# Side-chain swaps in a minibinder against a MarR-type protein

The target is an HTH marR-type domain-containing protein from Actinomycetes: MDLVHGLRALVVELDLLGAGFAEKHRMHSTDVRALIVLLDAARAGRTATPSWLRTQLGITSATATALVDRLELAGHVERQSVVGDRRKVALRVTDKAERLGTEFFGPLILRAATQLSELSDDDRATIRRYQSAMLAAIRSTAPGS

The starting design is a 63-residue minibinder: MSFMKKLIKILIEAESDEEFEKKAEELQKKEGVSEDNFKFAMKPLNYVKDYFSADKFKEILKQ

The site lies on the target's helices. Target G106, P107, I109, L110 and A113 form a nonpolar patch, bordered by charged residues including R43, E98, R99, E103, R111, D121 and R124. The binder meets it mainly through helix 3, the following loop and helix 4.

Every structure and binding effect here is computed, not measured. Each variant is built on and compared with the incumbent, the best design so far.

## 1. K5->Y

Binder K5, in helix 1, rests against target T114. With K5->Y, the predicted hold of the binder on the target is essentially unchanged. Tyrosine touches the same threonine, suggesting that this contact does not need a charge. The starting design remains the incumbent.

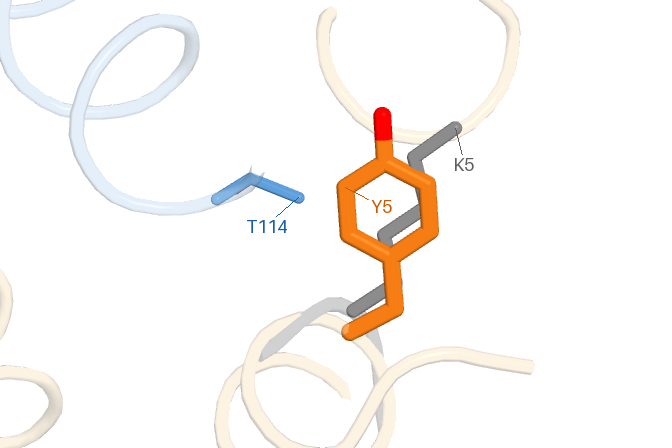
K5->Y beside target T114, with the old side chain gray, the new one orange and target residues blue. Here and below, any dashes link polar atoms that lie close in one sampled model; the description keeps to bonds found in a majority of the models.

## 2. Q63->V

The binder's terminal Q63 lies against target R111 and hydrogen-bonds to it. Here's what Q63->V does to this binder: it leaves predicted affinity about the same. Valine only grazes the arginine, so the neutral hydrogen bond apparently contributes little. The swap is not kept.

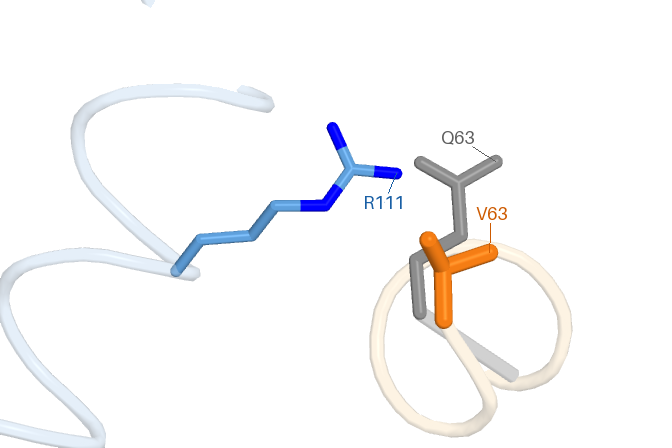
Q63->V beside target R111.

## 3. K62->E

Binder K62, in helix 4, has no lasting contact with the target. Judged against the incumbent, K62->E confers no real change in predicted binding. Glutamate also stays clear of the target, which probably explains why reversing the charge matters so little. K62 stays.

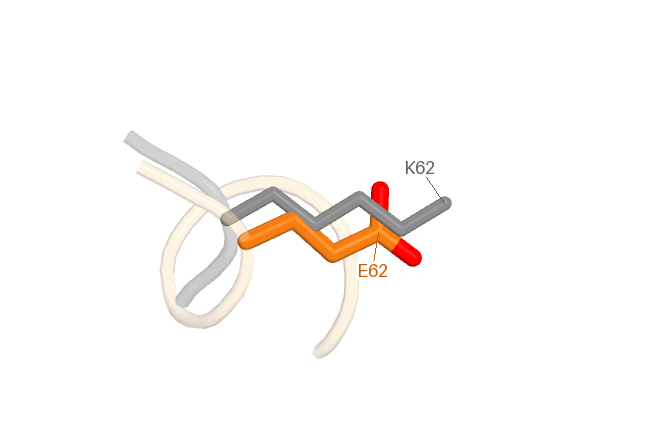
K62->E, with no target residue near enough to draw.

## 4. M4->L

Binder M4, in helix 1, sits against target A113 and T114. With M4->L, the modelled hold on the target stays much as it was. Leucine reaches the same residues, and either nonpolar side chain seems adequate. The incumbent keeps M4.

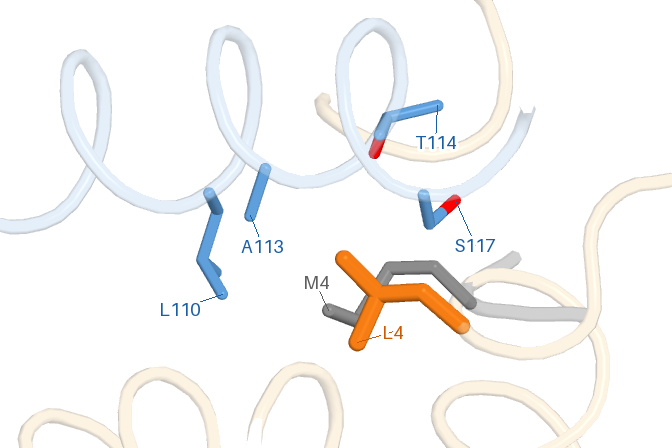
M4->L among target L110, A113, T114 and S117.

## 5. V48->W + F52->H

Binder V48, in helix 3, touches target T102 and L110, while F52, in the following loop, covers those residues along with G106 and P107. Here's what V48->W + F52->H does: it lowers predicted affinity.

The variant cannot be placed reliably on the target. Tryptophan may be too bulky for the valine's space, or histidine too polar for the patch, but the two effects cannot be separated. Both swaps are dropped.

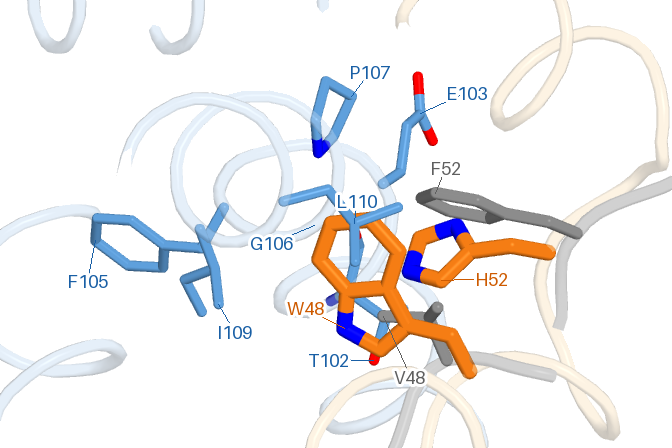
V48->W + F52->H laid onto the incumbent's pose, near target T102, G106, P107 and L110.

## 6. K5->Y + I60->Q

Binder K5 touches target T114, and I60, in helix 4, lies against target P107 and L110. Judged against the incumbent, K5->Y + I60->Q confers diminished predicted binding.

No dependable binding geometry emerges. Since K5->Y alone is neutral, suspicion falls on I60->Q, which would press a polar amide against nonpolar side chains. Neither swap is kept.

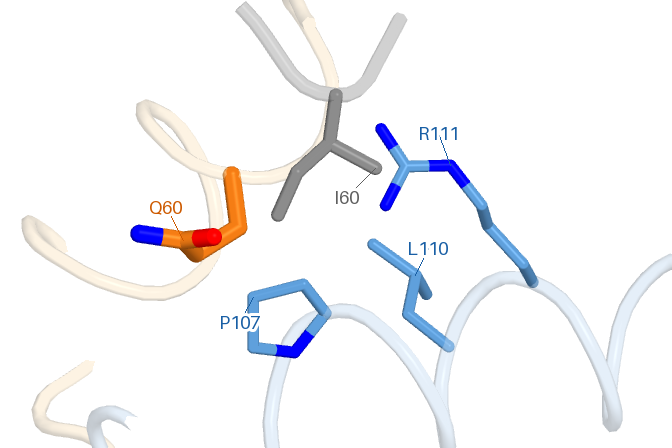
I60->Q near target P107, L110 and R111.

## 7. Y51->K + F52->M

In the binder's loop, Y51 leans on target R99 and T102, and F52 spans target T102, G106, P107 and L110. With Y51->K + F52->M, the predicted hold on the target tightens.

K51 keeps the T102 contact and forms a salt bridge with target E98, while M52 covers only G106 and P107. The new charge pair is a plausible cause, though this variant alone cannot divide the credit. It becomes the incumbent.

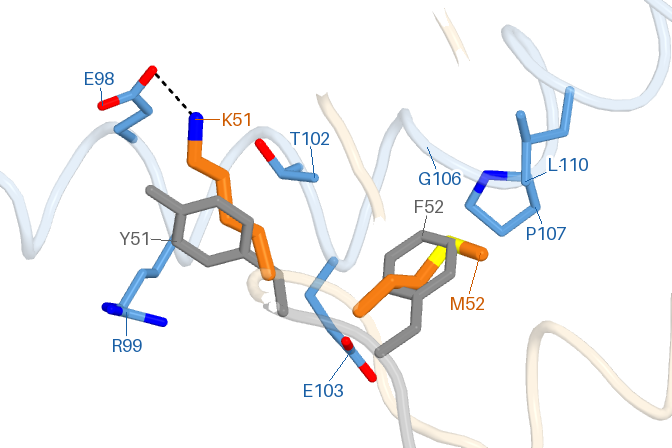
Y51->K + F52->M near target E98, R99, T102, G106 and P107.

## 8. Y47->G + M52->E

Binder Y47, in helix 3, now hydrogen-bonds to target E98, and M52 covers target G106 and P107. Here's what Y47->G + M52->E does: it sharply lowers predicted affinity.

The binder's position becomes uncertain. Glycine removes the ring and tends to destabilize helices, while glutamate brings negative charge to a nonpolar surface near target E103. Either could be responsible, and both are discarded.

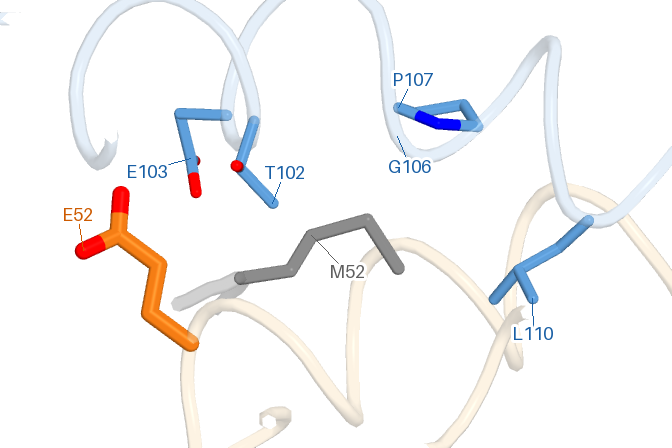
M52->E laid onto the incumbent's pose, near target E103, G106 and P107.

## 9. M52->F + K56->E

Binder M52 rests on target G106 and P107, and K56, in helix 4, lies along target E103. Judged against the incumbent, M52->F + K56->E confers greatly diminished predicted binding.

F52 adds a contact with target T102, but E56 loses steady touch with the target and binder K51 loses its salt bridge. Repulsion between E56 and target E103 is a reasonable guess, although the returning ring may also disturb the loop. The incumbent stands.

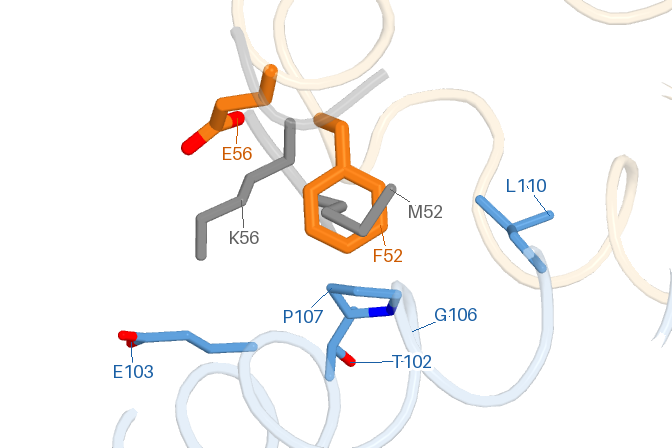
M52->F + K56->E near target T102, E103, G106 and P107.

## 10. L45->M + Y47->H

In helix 3, binder L45 meets target L110 and Y47 hydrogen-bonds to target E98. With L45->M + Y47->H, the modelled hold loosens greatly.

M45 only brushes L110, and H47 makes just a glancing contact with target T102. Both positions seem to fit less snugly, so neither can be singled out. The pair is dropped.

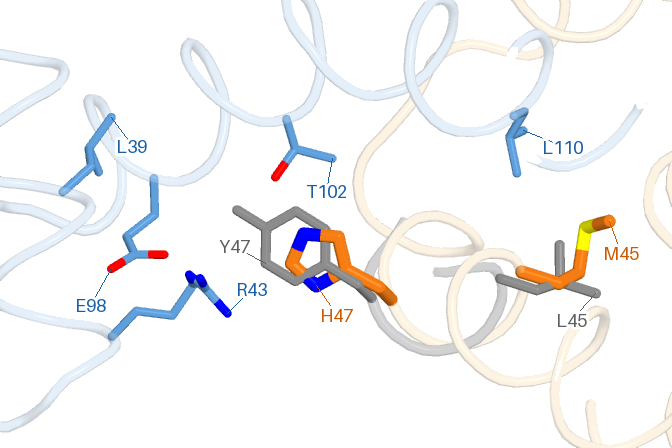
L45->M + Y47->H near target R43, E98, T102 and L110.

## 11. Y47->W

The hydrogen bond from binder Y47 to target E98 is again at stake. Here's what Y47->W does: it keeps predicted affinity roughly unchanged. Tryptophan gives up that bond but lies against target R43, T102 and I109. A large ring may therefore matter more here than the hydroxyl. Y47 stays.

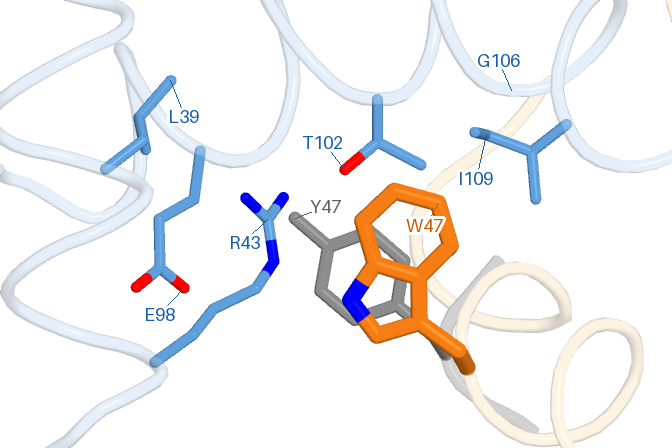
Y47->W among target R43, E98, T102 and I109.

## 12. Q63->D

Binder Q63 hydrogen-bonds to target R111. Judged against the incumbent, Q63->D confers improved predicted binding.

Aspartate forms a salt bridge with the arginine. Since uncharged glutamine and valine fare alike at this position, the negative charge is the likely advantage. D63 joins K51 and M52 in the new incumbent.

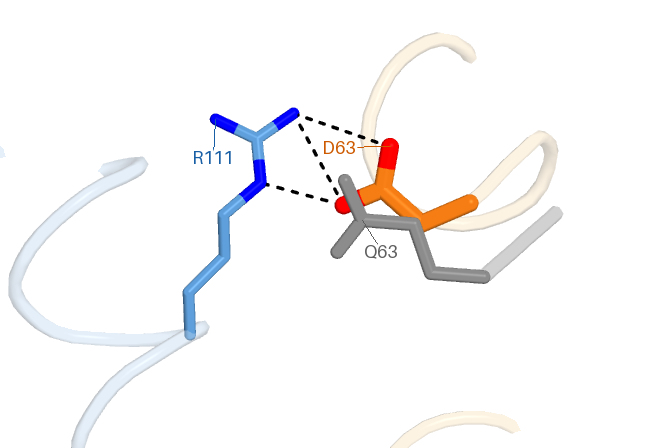
Q63->D beside target R111.

## 13. K56->M + K58->R

In helix 4, binder K56 touches target E103 and P107, whereas K58 has no persistent target contact. With K56->M + K58->R, the predicted hold loosens.

M56 keeps both contacts and R58 gains none. However, binder S53 loses its hydrogen bonds to target E103, and binder K51 loses its bridge to target E98. A positive charge at 56 may help seat the loop, though that swap is not tested alone. Both lysines stay.

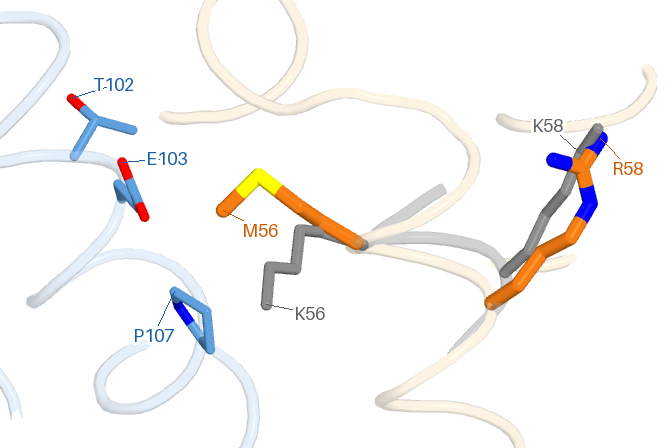
K56->M + K58->R with target T102, E103 and P107.

## 14. K51->Y

Binder K51 touches target E98 and T102 and forms a salt bridge with the glutamate. Here's what K51->Y does: it lowers predicted affinity.

Tyrosine lies against target E98, R99 and T102 but cannot supply the charge pair. This single reversal shows that the predictions favor lysine in its own right, probably for its charge. K51 stays.

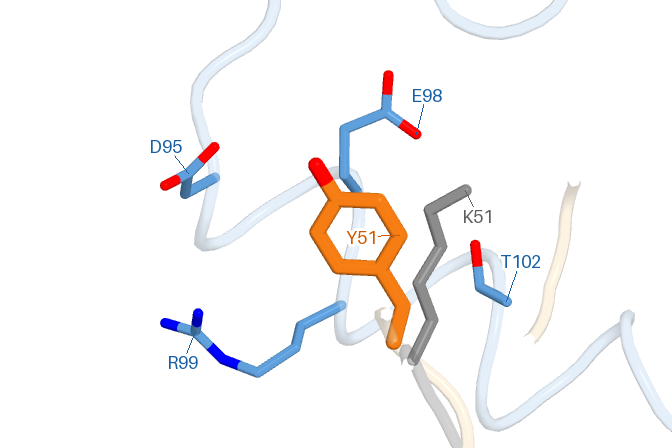
K51->Y near target E98, R99 and T102.

## 15. F3->K + L45->R

Binder F3, in helix 1, makes no regular target contact, while L45 rests against target L110. Judged against the incumbent, F3->K + L45->R confers far weaker predicted binding.

The modelling finds no trustworthy arrangement of the complex. Arginine would put a charge against the target's leucine, and losing F3 might unsettle the binder's own fold. Neither swap is carried forward.

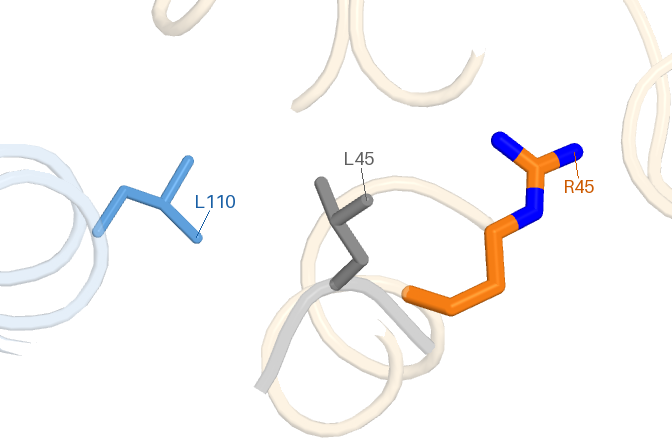
L45->R laid onto the incumbent's pose, beside target L110.

## 16. V48->L + K51->E

Binder V48 touches target T102 and L110, and K51 pairs with target E98. With V48->L + K51->E, the computed hold loosens.

E51 retains only the T102 contact. L48 reaches target G106, I109 and L110, while binder L45 slips off L110. The lost salt bridge fits the result for K51->Y, but the larger leucine may also shift helix 3. The incumbent is unchanged.

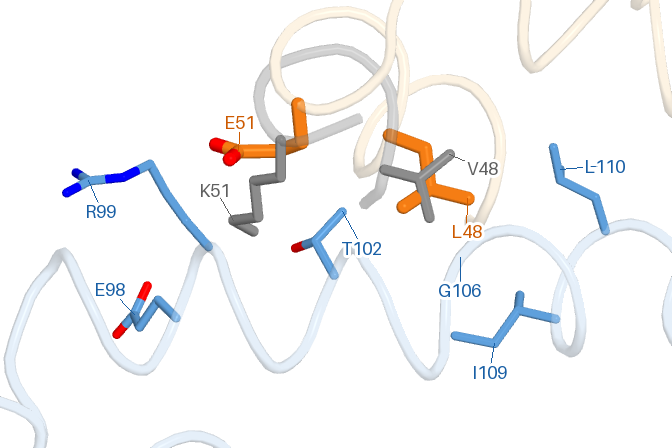
V48->L + K51->E near target E98, T102, G106, I109 and L110.

## 17. N37->L

Binder N37, in helix 3, hydrogen-bonds to target R124. Here's what N37->L does: it raises predicted affinity.

Leucine gives up that bond and settles against target S117. Binder S34 gains a hydrogen bond to target D121, while binder P44 leaves target A113. This end of the helix may simply seat better, although the contacts do not establish why. The incumbent now includes L37.

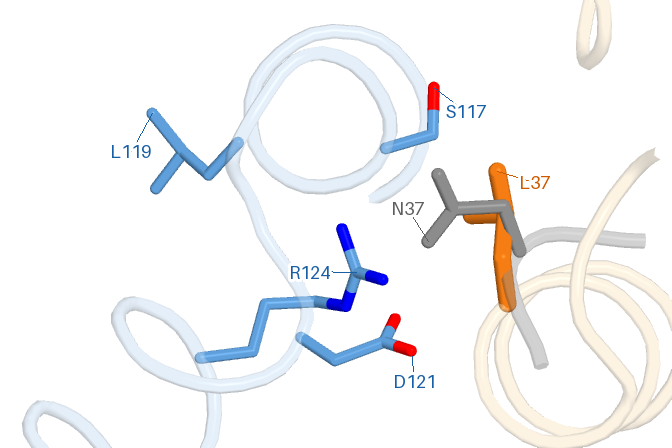
N37->L near target S117, D121 and R124.

## 18. S53->A

Binder S53, in the loop, hydrogen-bonds to target E103 through both side chain and backbone. Judged against the incumbent, S53->A confers much weaker predicted binding.

The binder no longer has a well-defined placement. Alanine lacks only the hydroxyl, which suggests that this group anchors the loop to E103 and perhaps also helps shape it. S53 stays.

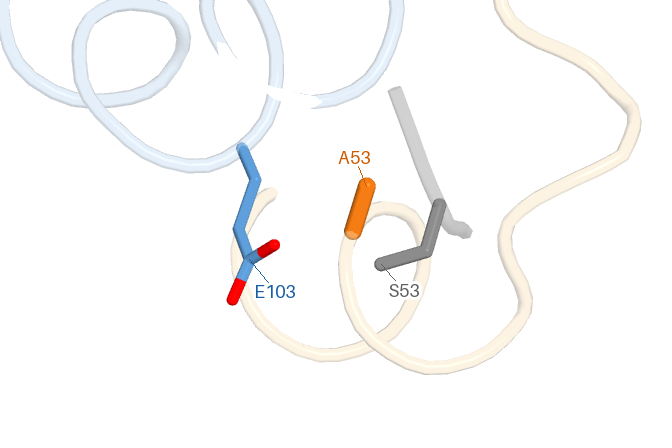
S53->A beside target E103.

## What this target wants

The best design carries N37->L + Y51->K + F52->M + Q63->D. It is predicted to bind far better than the starting design, with a confidently modelled interface.

Its sequence is: MSFMKKLIKILIEAESDEEFEKKAEELQKKEGVSEDLFKFAMKPLNYVKDKMSADKFKEILKD

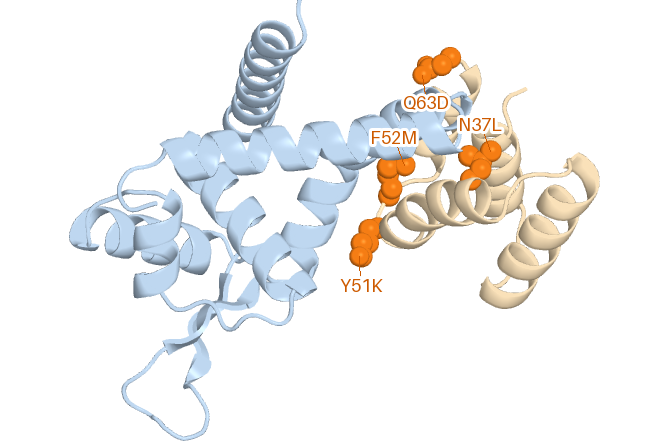
The final complex, with the target pale blue, the binder pale orange and side chains that differ from the start as orange spheres.

The predictions favor a nonpolar center. Binder L45, V48, F57 and I60 surround target L110, and M52 covers target G106 and P107. Binder M4 and F40 meet target A113, with L37 nearby on target S117. Binder position 47 suits a large aromatic ring, either tyrosine or tryptophan.

Around that center, they favor matched polar partners: binder K51 for target E98, binder D63 for target R111, and the binder's S53 hydroxyl for target E103, probably supported by binder K56. Binder positions 4, 5 and 62 tolerate the single swaps tried.

The clearest things to avoid are losing the hydroxyl at binder position 53 or the positive charge at 51. Paired swaps also argue, less directly, against polar or charged side chains at binder positions 45, 52 and 60, extra bulk at 48, a small residue at 47 and an acid at 56.